Target, a YolD-like family protein from Paenibacillus: MYAVPKPTKTKKDSRPSRDDFELQELAEQLDEARESRTQLSFTIWRKPNTVKGIVTKMDPGTQRVHIQTSYEGILKVPFLDILRAEHFE

Starting antibody Fv: VH: QVQLQQSGPRLVRPSQTLSLTCAISGDSITRRSRSWSWIRQSPSRGLEWLGRTYYPGRWSNDYAVSVKSRITVNPDTSRNQFTLQLNSVTPEDTALYYCARGRGIINPDAFDYWGQGTLVTVSS VL: QSALTQPASVSGSPGQSITISCTGTSSDIGGDDNVTWYQQHPDKAPKVLLYYVSQRFSGVSSRFSGSKSGNTASLTISGLQAEDQADYHCSSYAGGNTTVFGGGTKLTVL

Modelled complex:
Amino acid sequence: MYAVPKPTKTKKDSRPSRDDFELQELAEQLDEARESRTQLSFTIWRKPNTVKGIVTKMDPGTQRVHIQTSYEGILKVPFLDILRAEHFE
Amino acid sequence: QVQLQQSGPRLVRPSQTLSLTCAISGDSITRRSRSWSWIRQSPSRGLEWLGRTYYPGRWSNDYAVSVKSRITVNPDTSRNQFTLQLNSVTPEDTALYYCARGRGIINPDAFDYWGQGTLVTVSS
Amino acid sequence: QSALTQPASVSGSPGQSITISCTGTSSDIGGDDNVTWYQQHPDKAPKVLLYYVSQRFSGVSSRFSGSKSGNTASLTISGLQAEDQADYHCSSYAGGNTTVFGGGTKLTVL
Repeated sequence: MYAVPKPTKTKKDSRPSRDDFELQELAEQLDEARESRTQLSFTIWRKPNTVKGIVTKMDPGTQRVHIQTSYEGILKVPFLDILRAEHFE
Repeated sequence: QVQLQQSGPRLVRPSQTLSLTCAISGDSITRRSRSWSWIRQSPSRGLEWLGRTYYPGRWSNDYAVSVKSRITVNPDTSRNQFTLQLNSVTPEDTALYYCARGRGIINPDAFDYWGQGTLVTVSS
Repeated sequence: QSALTQPASVSGSPGQSITISCTGTSSDIGGDDNVTWYQQHPDKAPKVLLYYVSQRFSGVSSRFSGSKSGNTASLTISGLQAEDQADYHCSSYAGGNTTVFGGGTKLTVL
């Protein structure tokens, strides 16, 4: 008889890690969406709801992505805080 | 596998132009998400970024203030390479020169691949 | 001379932790995630360790970690090993779309 180990869960107050390939793919996705003015749904670290908007700028001087939203104006989000960006459908 | 292969003269006289070439294999110089830089290293100044070329939709360049009046970095898409031209050199331009690939749009200068280095001496 | 200030040298014994600082002005190091760290062994090109201040490049040991507070970034090497003896460089993507380097730090492992 094998006992299933109880998972030990520690609540982390840290941003999910991603490797350099995943981060590069995200940067390319966002820059392509900026050029095409594609509206995306963003999952942002420590925000409970997704954000919808259009990338207007990829700012290497601050490492922030500027997202034009319809209800909050322009959000300037640290690139590393963007966990994923998806098309609506 | 990405590889950067440097070529060019190792001895240059004062007032002449230093010209180096960096040939790229395993990647494309027109890759939108990459930048292509020249960096030099000397005992007195350490690492010093000189300039870059990159293609965010059209060819663009950025140059270090210290060399901006004398430097040109040019892409050559047909040969998949880029060049450094540094005009009016002096002995203070003596250094180990590297080409390097930068990784991405949001932080273009995390340099993940470097050429083998070319020690250039500027001397009479 | 260098836009970013690093200590000229640091030393430590095997198994210890050491920290290397990298300080600049707000225009040189003021982005949230604009710092990169490199390791350079003698006669070799620099090798990227960390980028975005604290993100390890693929294949880099978890003994290397990074942080930034104000205008000072820090590289910490825990569990120091003989092969960590090298020069360490910081860089930042600075204002005006330029990159600036620190003066470098020679790490000696005793």

Binder residues carry the prefix H: (heavy chain) or L: (light chain), target residues carry none, and each chain is numbered sequentially. The site combined a largely helical, acidic stretch (Arg18 to Arg34), strands and a loop (Lys57 to Val65), and the hydrophobic Phe79 and Leu80. All structures and binding outcomes here were computed, not measured.

## Mutant 1

H:Arg32 to Trp was paired with L:Asp32 to Asn. The arginine had formed salt bridges with Asp31 and Glu35 while lying near Arg34, and the aspartate had bridged to Arg64.

The pair was predicted to make the binder more potent, and this mutant became the current lead. The pose shifted, H:Trp32 rested against Arg34, Lys57 and Met58, and L:Asn32 made no lasting contact. Relief of repulsion from Arg34 may have helped, though either mutation could have contributed.

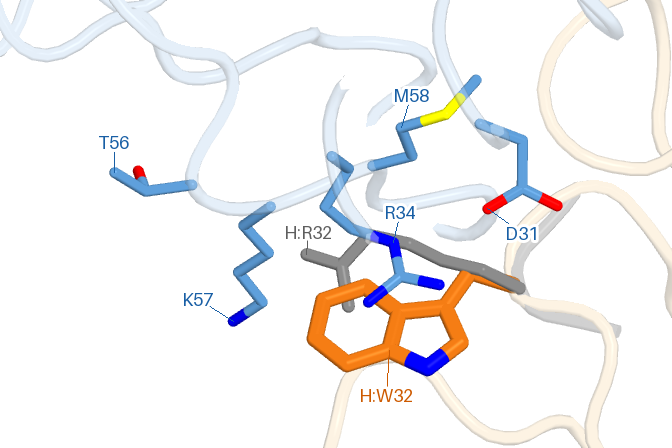
H:Arg32 (gray, overlaid on the new pose) to Trp (orange), with target residues including Arg34, Lys57 and Met58 in blue. In every panel, a dashed line is a polar contact in that particular model; only those that persist from model to model count as bonds in the text.

## Mutant 2

H:Ile106 to Val shortened a CDR-H3 side chain that touched Gln24, Ala27 and Phe79.

With valine installed, the binder was predicted to be inferior to the current lead. Valine kept Phe79 and a backbone hydrogen bond to Gln63 but exchanged Gln24 and Ala27 for Leu23, probably filling the space less completely.

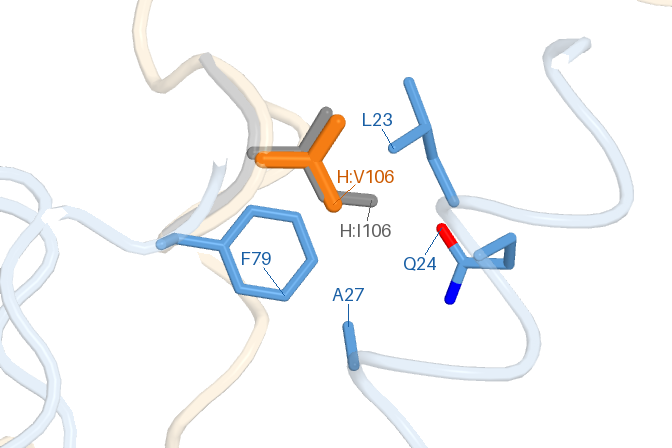
H:Ile106 to Val, with Leu23, Gln24, Ala27 and Phe79.

## Mutant 3

H:Ile105 to Leu accompanied L:Tyr51 to Lys. The CDR-H3 isoleucine had nestled among Met58, Asp59, Gln63, Arg64, Val65 and Phe79. The framework tyrosine had hydrogen-bonded to Asp20 and touched Leu23.

The modelled interaction suffered greatly, and no reliable pose emerged. Altered branching or loss of the aromatic ring could have spoiled the fit.

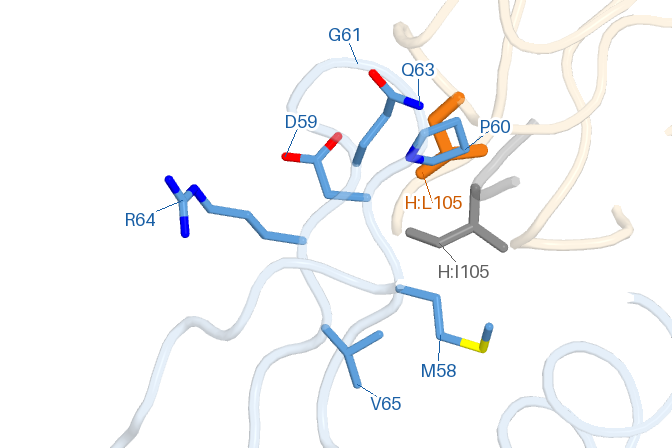
H:Ile105 to Leu, overlaid on the earlier pose, with Met58, Gln63 and Val65.

## Mutant 4

H:Ser33 to Ala removed a hydroxyl from a CDR-H1 residue that only grazed Asp31 and Met58.

Alanine was expected to render the binder far less potent. The complex could not be placed with confidence, a result the serine's sparse contacts did not explain.

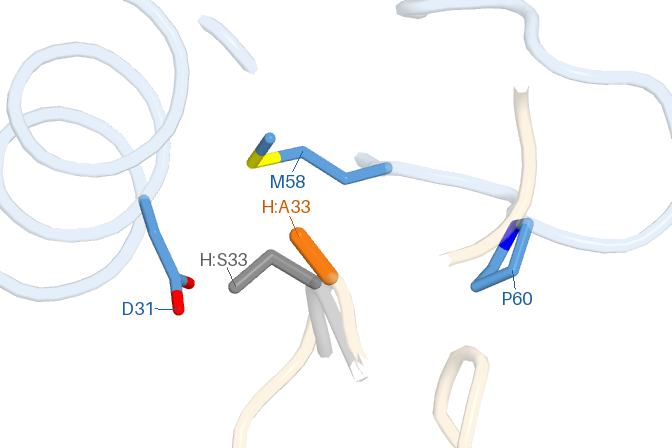
H:Ser33 to Ala, overlaid on the earlier pose, with Asp31, Met58 and Pro60.

## Mutant 5

H:Gly104 to Thr and H:Ile105 to Met altered adjacent residues. The glycine had brushed Pro60 and Gln63, while the isoleucine lay against Met58, Val65 and their neighbours.

With both installed, the binder was modelled as inferior. H:Thr104 met Pro60, and H:Met105 gained a backbone hydrogen bond to Gln63 but lost Val65. H:Ile106 also left Ala27, suggesting a less well seated loop.

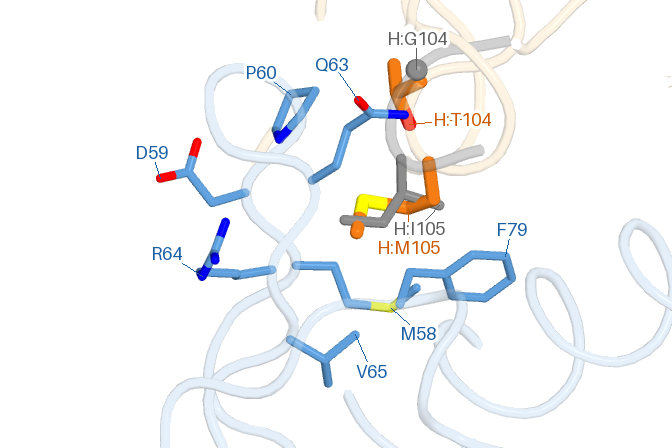
H:Gly104 to Thr and H:Ile105 to Met, with Met58, Pro60, Gln63 and Val65.

## Mutant 6

H:Arg31 to Met was combined with H:Pro56 to Tyr. The arginine had lightly touched Glu28 and Asp31, and the CDR-H2 proline had leaned on Lys57.

The predicted interaction suffered severely, leaving no dependable pose. Tyrosine may have been too bulky, or a positive charge near the acidic helix may have mattered.

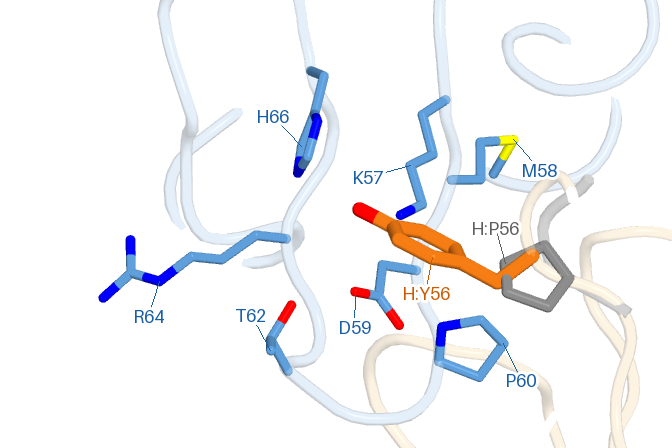
H:Pro56 to Tyr, overlaid on the earlier pose, with Lys57, Asp59 and Pro60.

## Mutant 7

H:Ile105 to Ser put a small polar group where isoleucine had contacted Met58, Val65 and Phe79, among others.

This was predicted to make the binder less potent. Serine hydrogen-bonded to Asp31 in a shifted pose, and CDR-H2 lost contacts with Lys57 and Pro60. The new bond apparently could not replace hydrophobic packing.

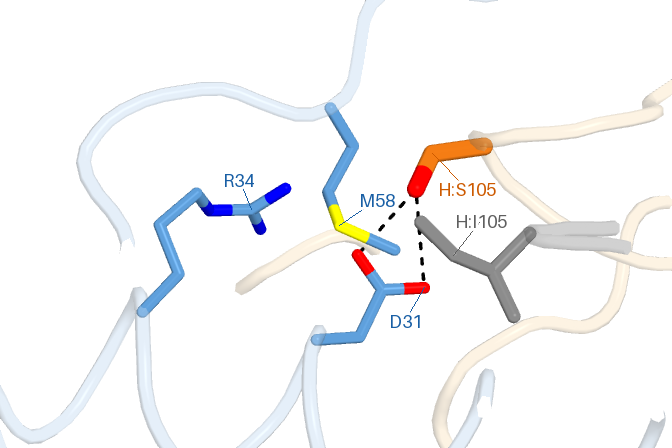
H:Ile105 to Ser, the old binder overlaid on the new pose, with Asp31, Arg34 and Met58.

## Mutant 8

H:Tyr54 to Ile came with L:Asn34 to His. The tyrosine had covered Pro60 and Gly61, and the asparagine had hydrogen-bonded to Gln63.

With these installed, the binder was computed to be far inferior. Its pose was uncertain, perhaps because one or both mutations disturbed the grip around the Pro60 loop.

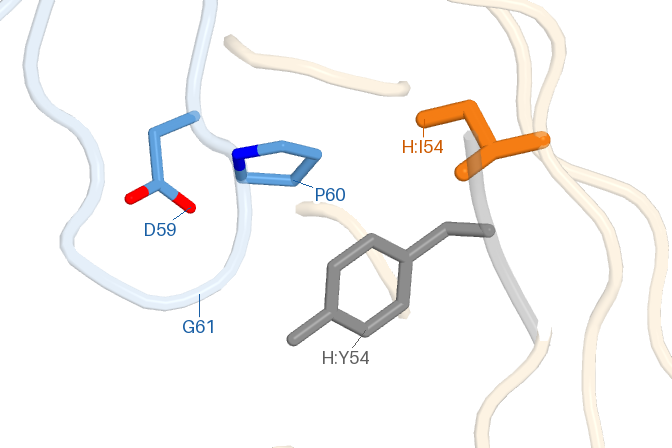
H:Tyr54 to Ile, with Asp59, Pro60 and Gly61.

## Mutant 9

H:Pro56 to Ser was joined by L:Gln55 to Leu. The proline had touched Lys57, while the CDR-L2 glutamine had contacted Asp19 and hydrogen-bonded to the Arg18 backbone.

The modelled interaction benefited, and both mutations entered the current lead. H:Ser56 skimmed Lys57 through Pro60, L:Leu55 lay against Asp20, and L:Tyr93 gained contact with Gln63. Either a more pliable CDR-H2 or better light-chain packing might have been responsible.

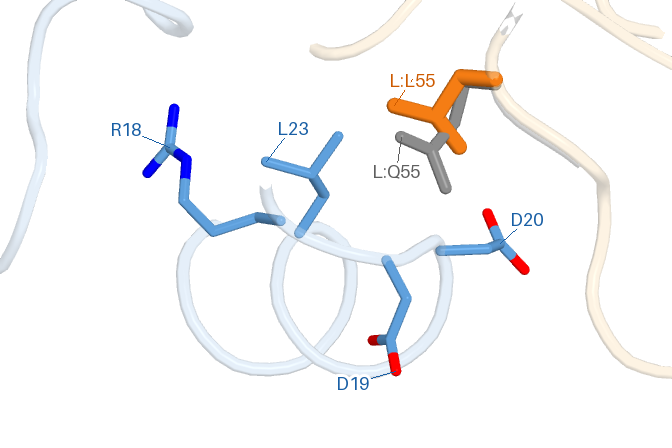
L:Gln55 to Leu, with Arg18, Asp19, Asp20 and Leu23.

## Mutant 10

L:Arg56 to His changed a CDR-L2 residue that scarcely reached Asp20.

Histidine was predicted to leave the binder about equally potent and was not kept. It remained equally peripheral, which probably explained the tolerance, although L:Ser58 lost a hydrogen bond to Asp20.

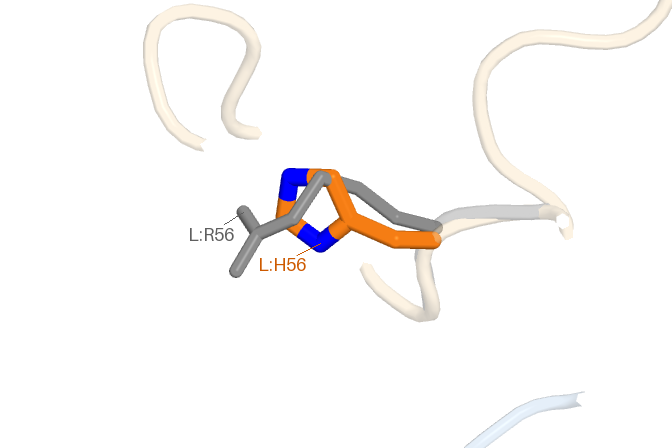
L:Arg56 to His, with no target residue near enough to draw.

## Mutant 11

H:Ile106 to Tyr enlarged a side chain that now touched Leu23, Ala27 and Phe79.

With tyrosine installed, the binder was expected to be inferior. The ring reached Leu80 but lost Ala27, while L:Leu55 and L:Ser58 gave up contacts with Asp20. Together with the valine result, this suggested a space suited to isoleucine's size.

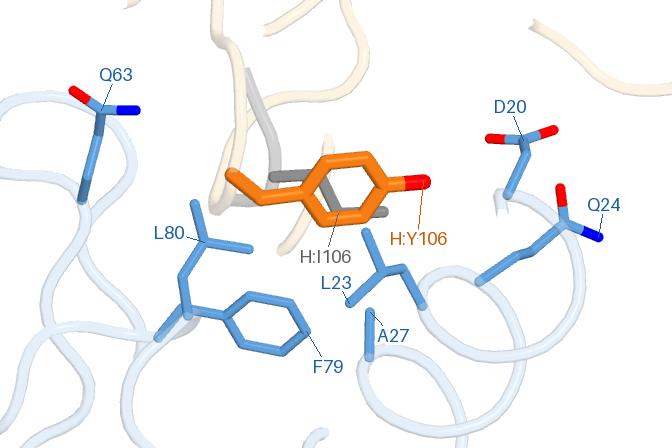
H:Ile106 to Tyr, with Leu23, Ala27, Phe79 and Leu80.

## Mutant 12

H:Trp32 to Gln replaced the ring lying against Arg34, Lys57 and Met58.

The predicted interaction benefited, making this the current lead. Glutamine still touched Arg34 and Met58, and it hydrogen-bonded to the Met58 backbone and, through its own backbone, to Asp31. H:Arg31 gained a salt bridge with Glu28. A slim, neutral amide probably suited this polar edge better.

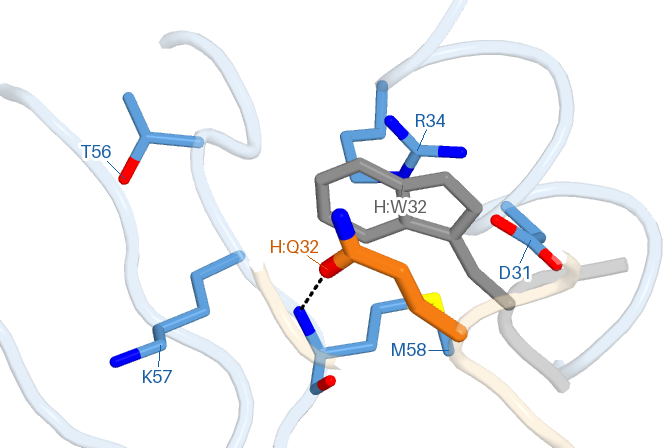
H:Trp32 to Gln, with Asp31, Arg34, Lys57 and Met58.

## Mutant 13

L:Tyr51 to Met and L:Phe57 to Asn removed aromatic rings that pressed against Asp20, the tyrosine also hydrogen-bonding to it.

The pair was predicted to render the binder less potent. Both replacements made only glancing contact, and L:Leu55 also lost its packing there. Asp20 was probably left less well enclosed.

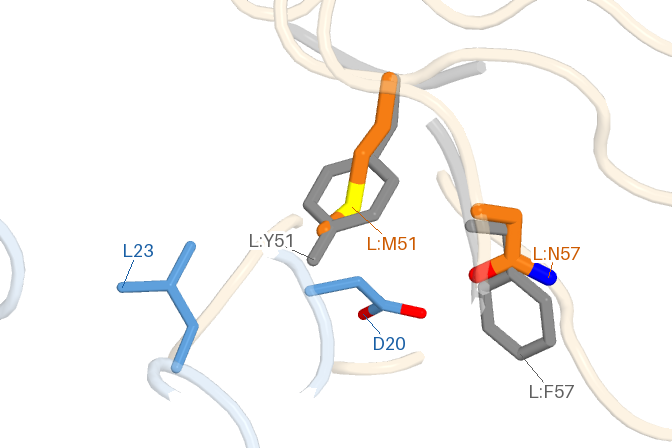
L:Tyr51 to Met and L:Phe57 to Asn, with Asp20 and Leu23.

## Mutant 14

H:Ile105 to Thr was paired with H:Asn107 to Pro. The isoleucine had spanned the strands and Phe79, whereas the asparagine only grazed Gln63.

With both installed, the binder was modelled as far inferior. H:Thr105 retained only Met58, H:Pro107 made no stable contact, and L:Tyr52 lost its hydrogen bond to Gln63. Reduced packing, a constrained backbone or both were plausible causes.

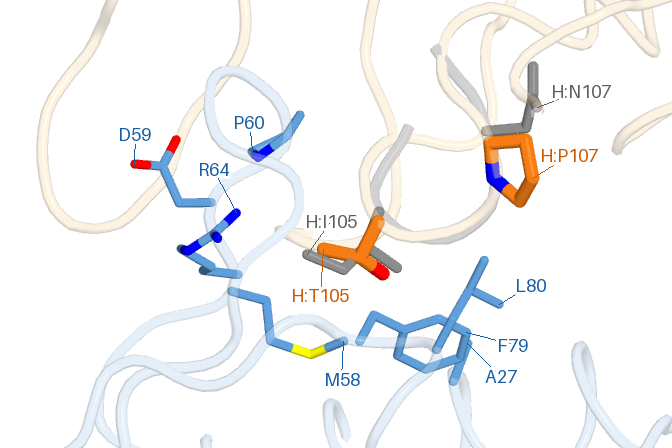
H:Ile105 to Thr and H:Asn107 to Pro, with Met58, Pro60 and Phe79.

## Mutant 15

H:Gln32 to Arg restored the starting residue where glutamine had engaged Asp31, Arg34 and Met58.

The computed interaction suffered. Arginine regained its salt bridges with Asp31 and Glu35 but again lay near Arg34, and the shifted pose cost CDR-H2 contacts with Lys57, Pro60 and Gly61. Repulsion and displacement apparently outweighed the salt bridges.

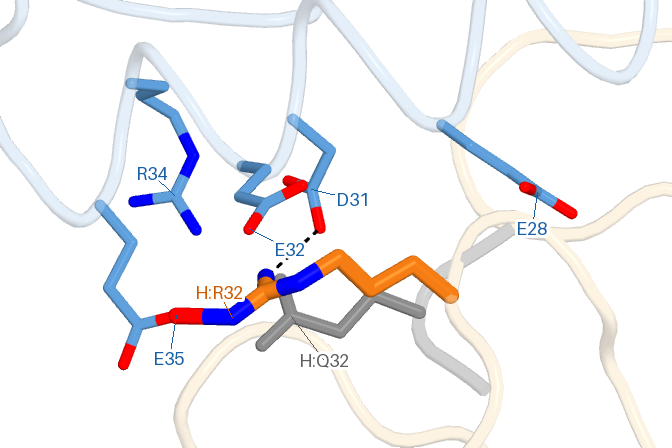
H:Gln32 to Arg, the old binder overlaid on the new pose, with Asp31, Arg34 and Glu35.

## The design and its interface

Mutant 12 ranked best and was predicted to bind far better than the start. It carried H:Arg32 to Gln, H:Pro56 to Ser, L:Asp32 to Asn and L:Gln55 to Leu.

Its sequence: VH: QVQLQQSGPRLVRPSQTLSLTCAISGDSITRQSRSWSWIRQSPSRGLEWLGRTYYSGRWSNDYAVSVKSRITVNPDTSRNQFTLQLNSVTPEDTALYYCARGRGIINPDAFDYWGQGTLVTVSS VL: QSALTQPASVSGSPGQSITISCTGTSSDIGGNDNVTWYQQHPDKAPKVLLYYVSLRFSGVSSRFSGSKSGNTASLTISGLQAEDQADYHCSSYAGGNTTVFGGGTKLTVL

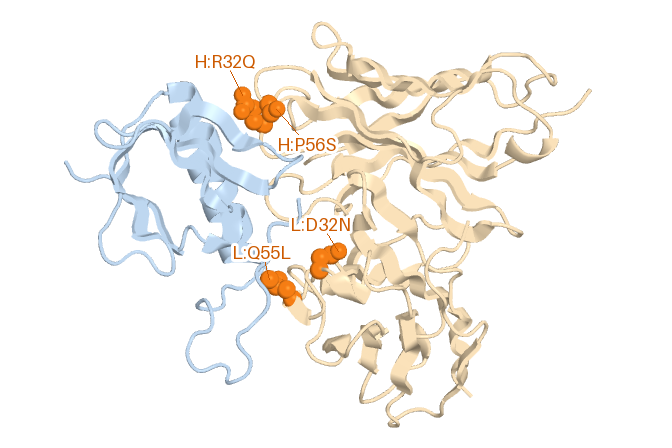
The whole final complex, with the target pale blue, the binder pale orange and side chains differing from the start as orange spheres.

The predictions favored a hydrophobic CDR-H3 core, with H:Ile105 against Met58, Val65 and Phe79, and H:Ile106 against Leu23, Ala27 and Phe79. Beside Arg34 they preferred a neutral hydrogen-bonding residue, H:Gln32, followed by the hydroxyl of H:Ser33. Aromatic rings covered the Pro60 loop (H:Tyr54) and Asp20 (L:Tyr51 and L:Phe57), although support for these, as for H:Ser56, L:Asn32 and L:Leu55, came only from paired mutations. Positive charges met the acidic helix, H:Arg31 and H:Arg34 pairing with Glu28 and H:Arg103 with Asp20.

The predictions disfavored arginine at H:32, alanine at H:33, a small polar residue at H:105, and either valine or tyrosine at H:106. New salt bridges or hydrogen bonds did not pay when they came with a shift that cost packing on the Pro60 loop.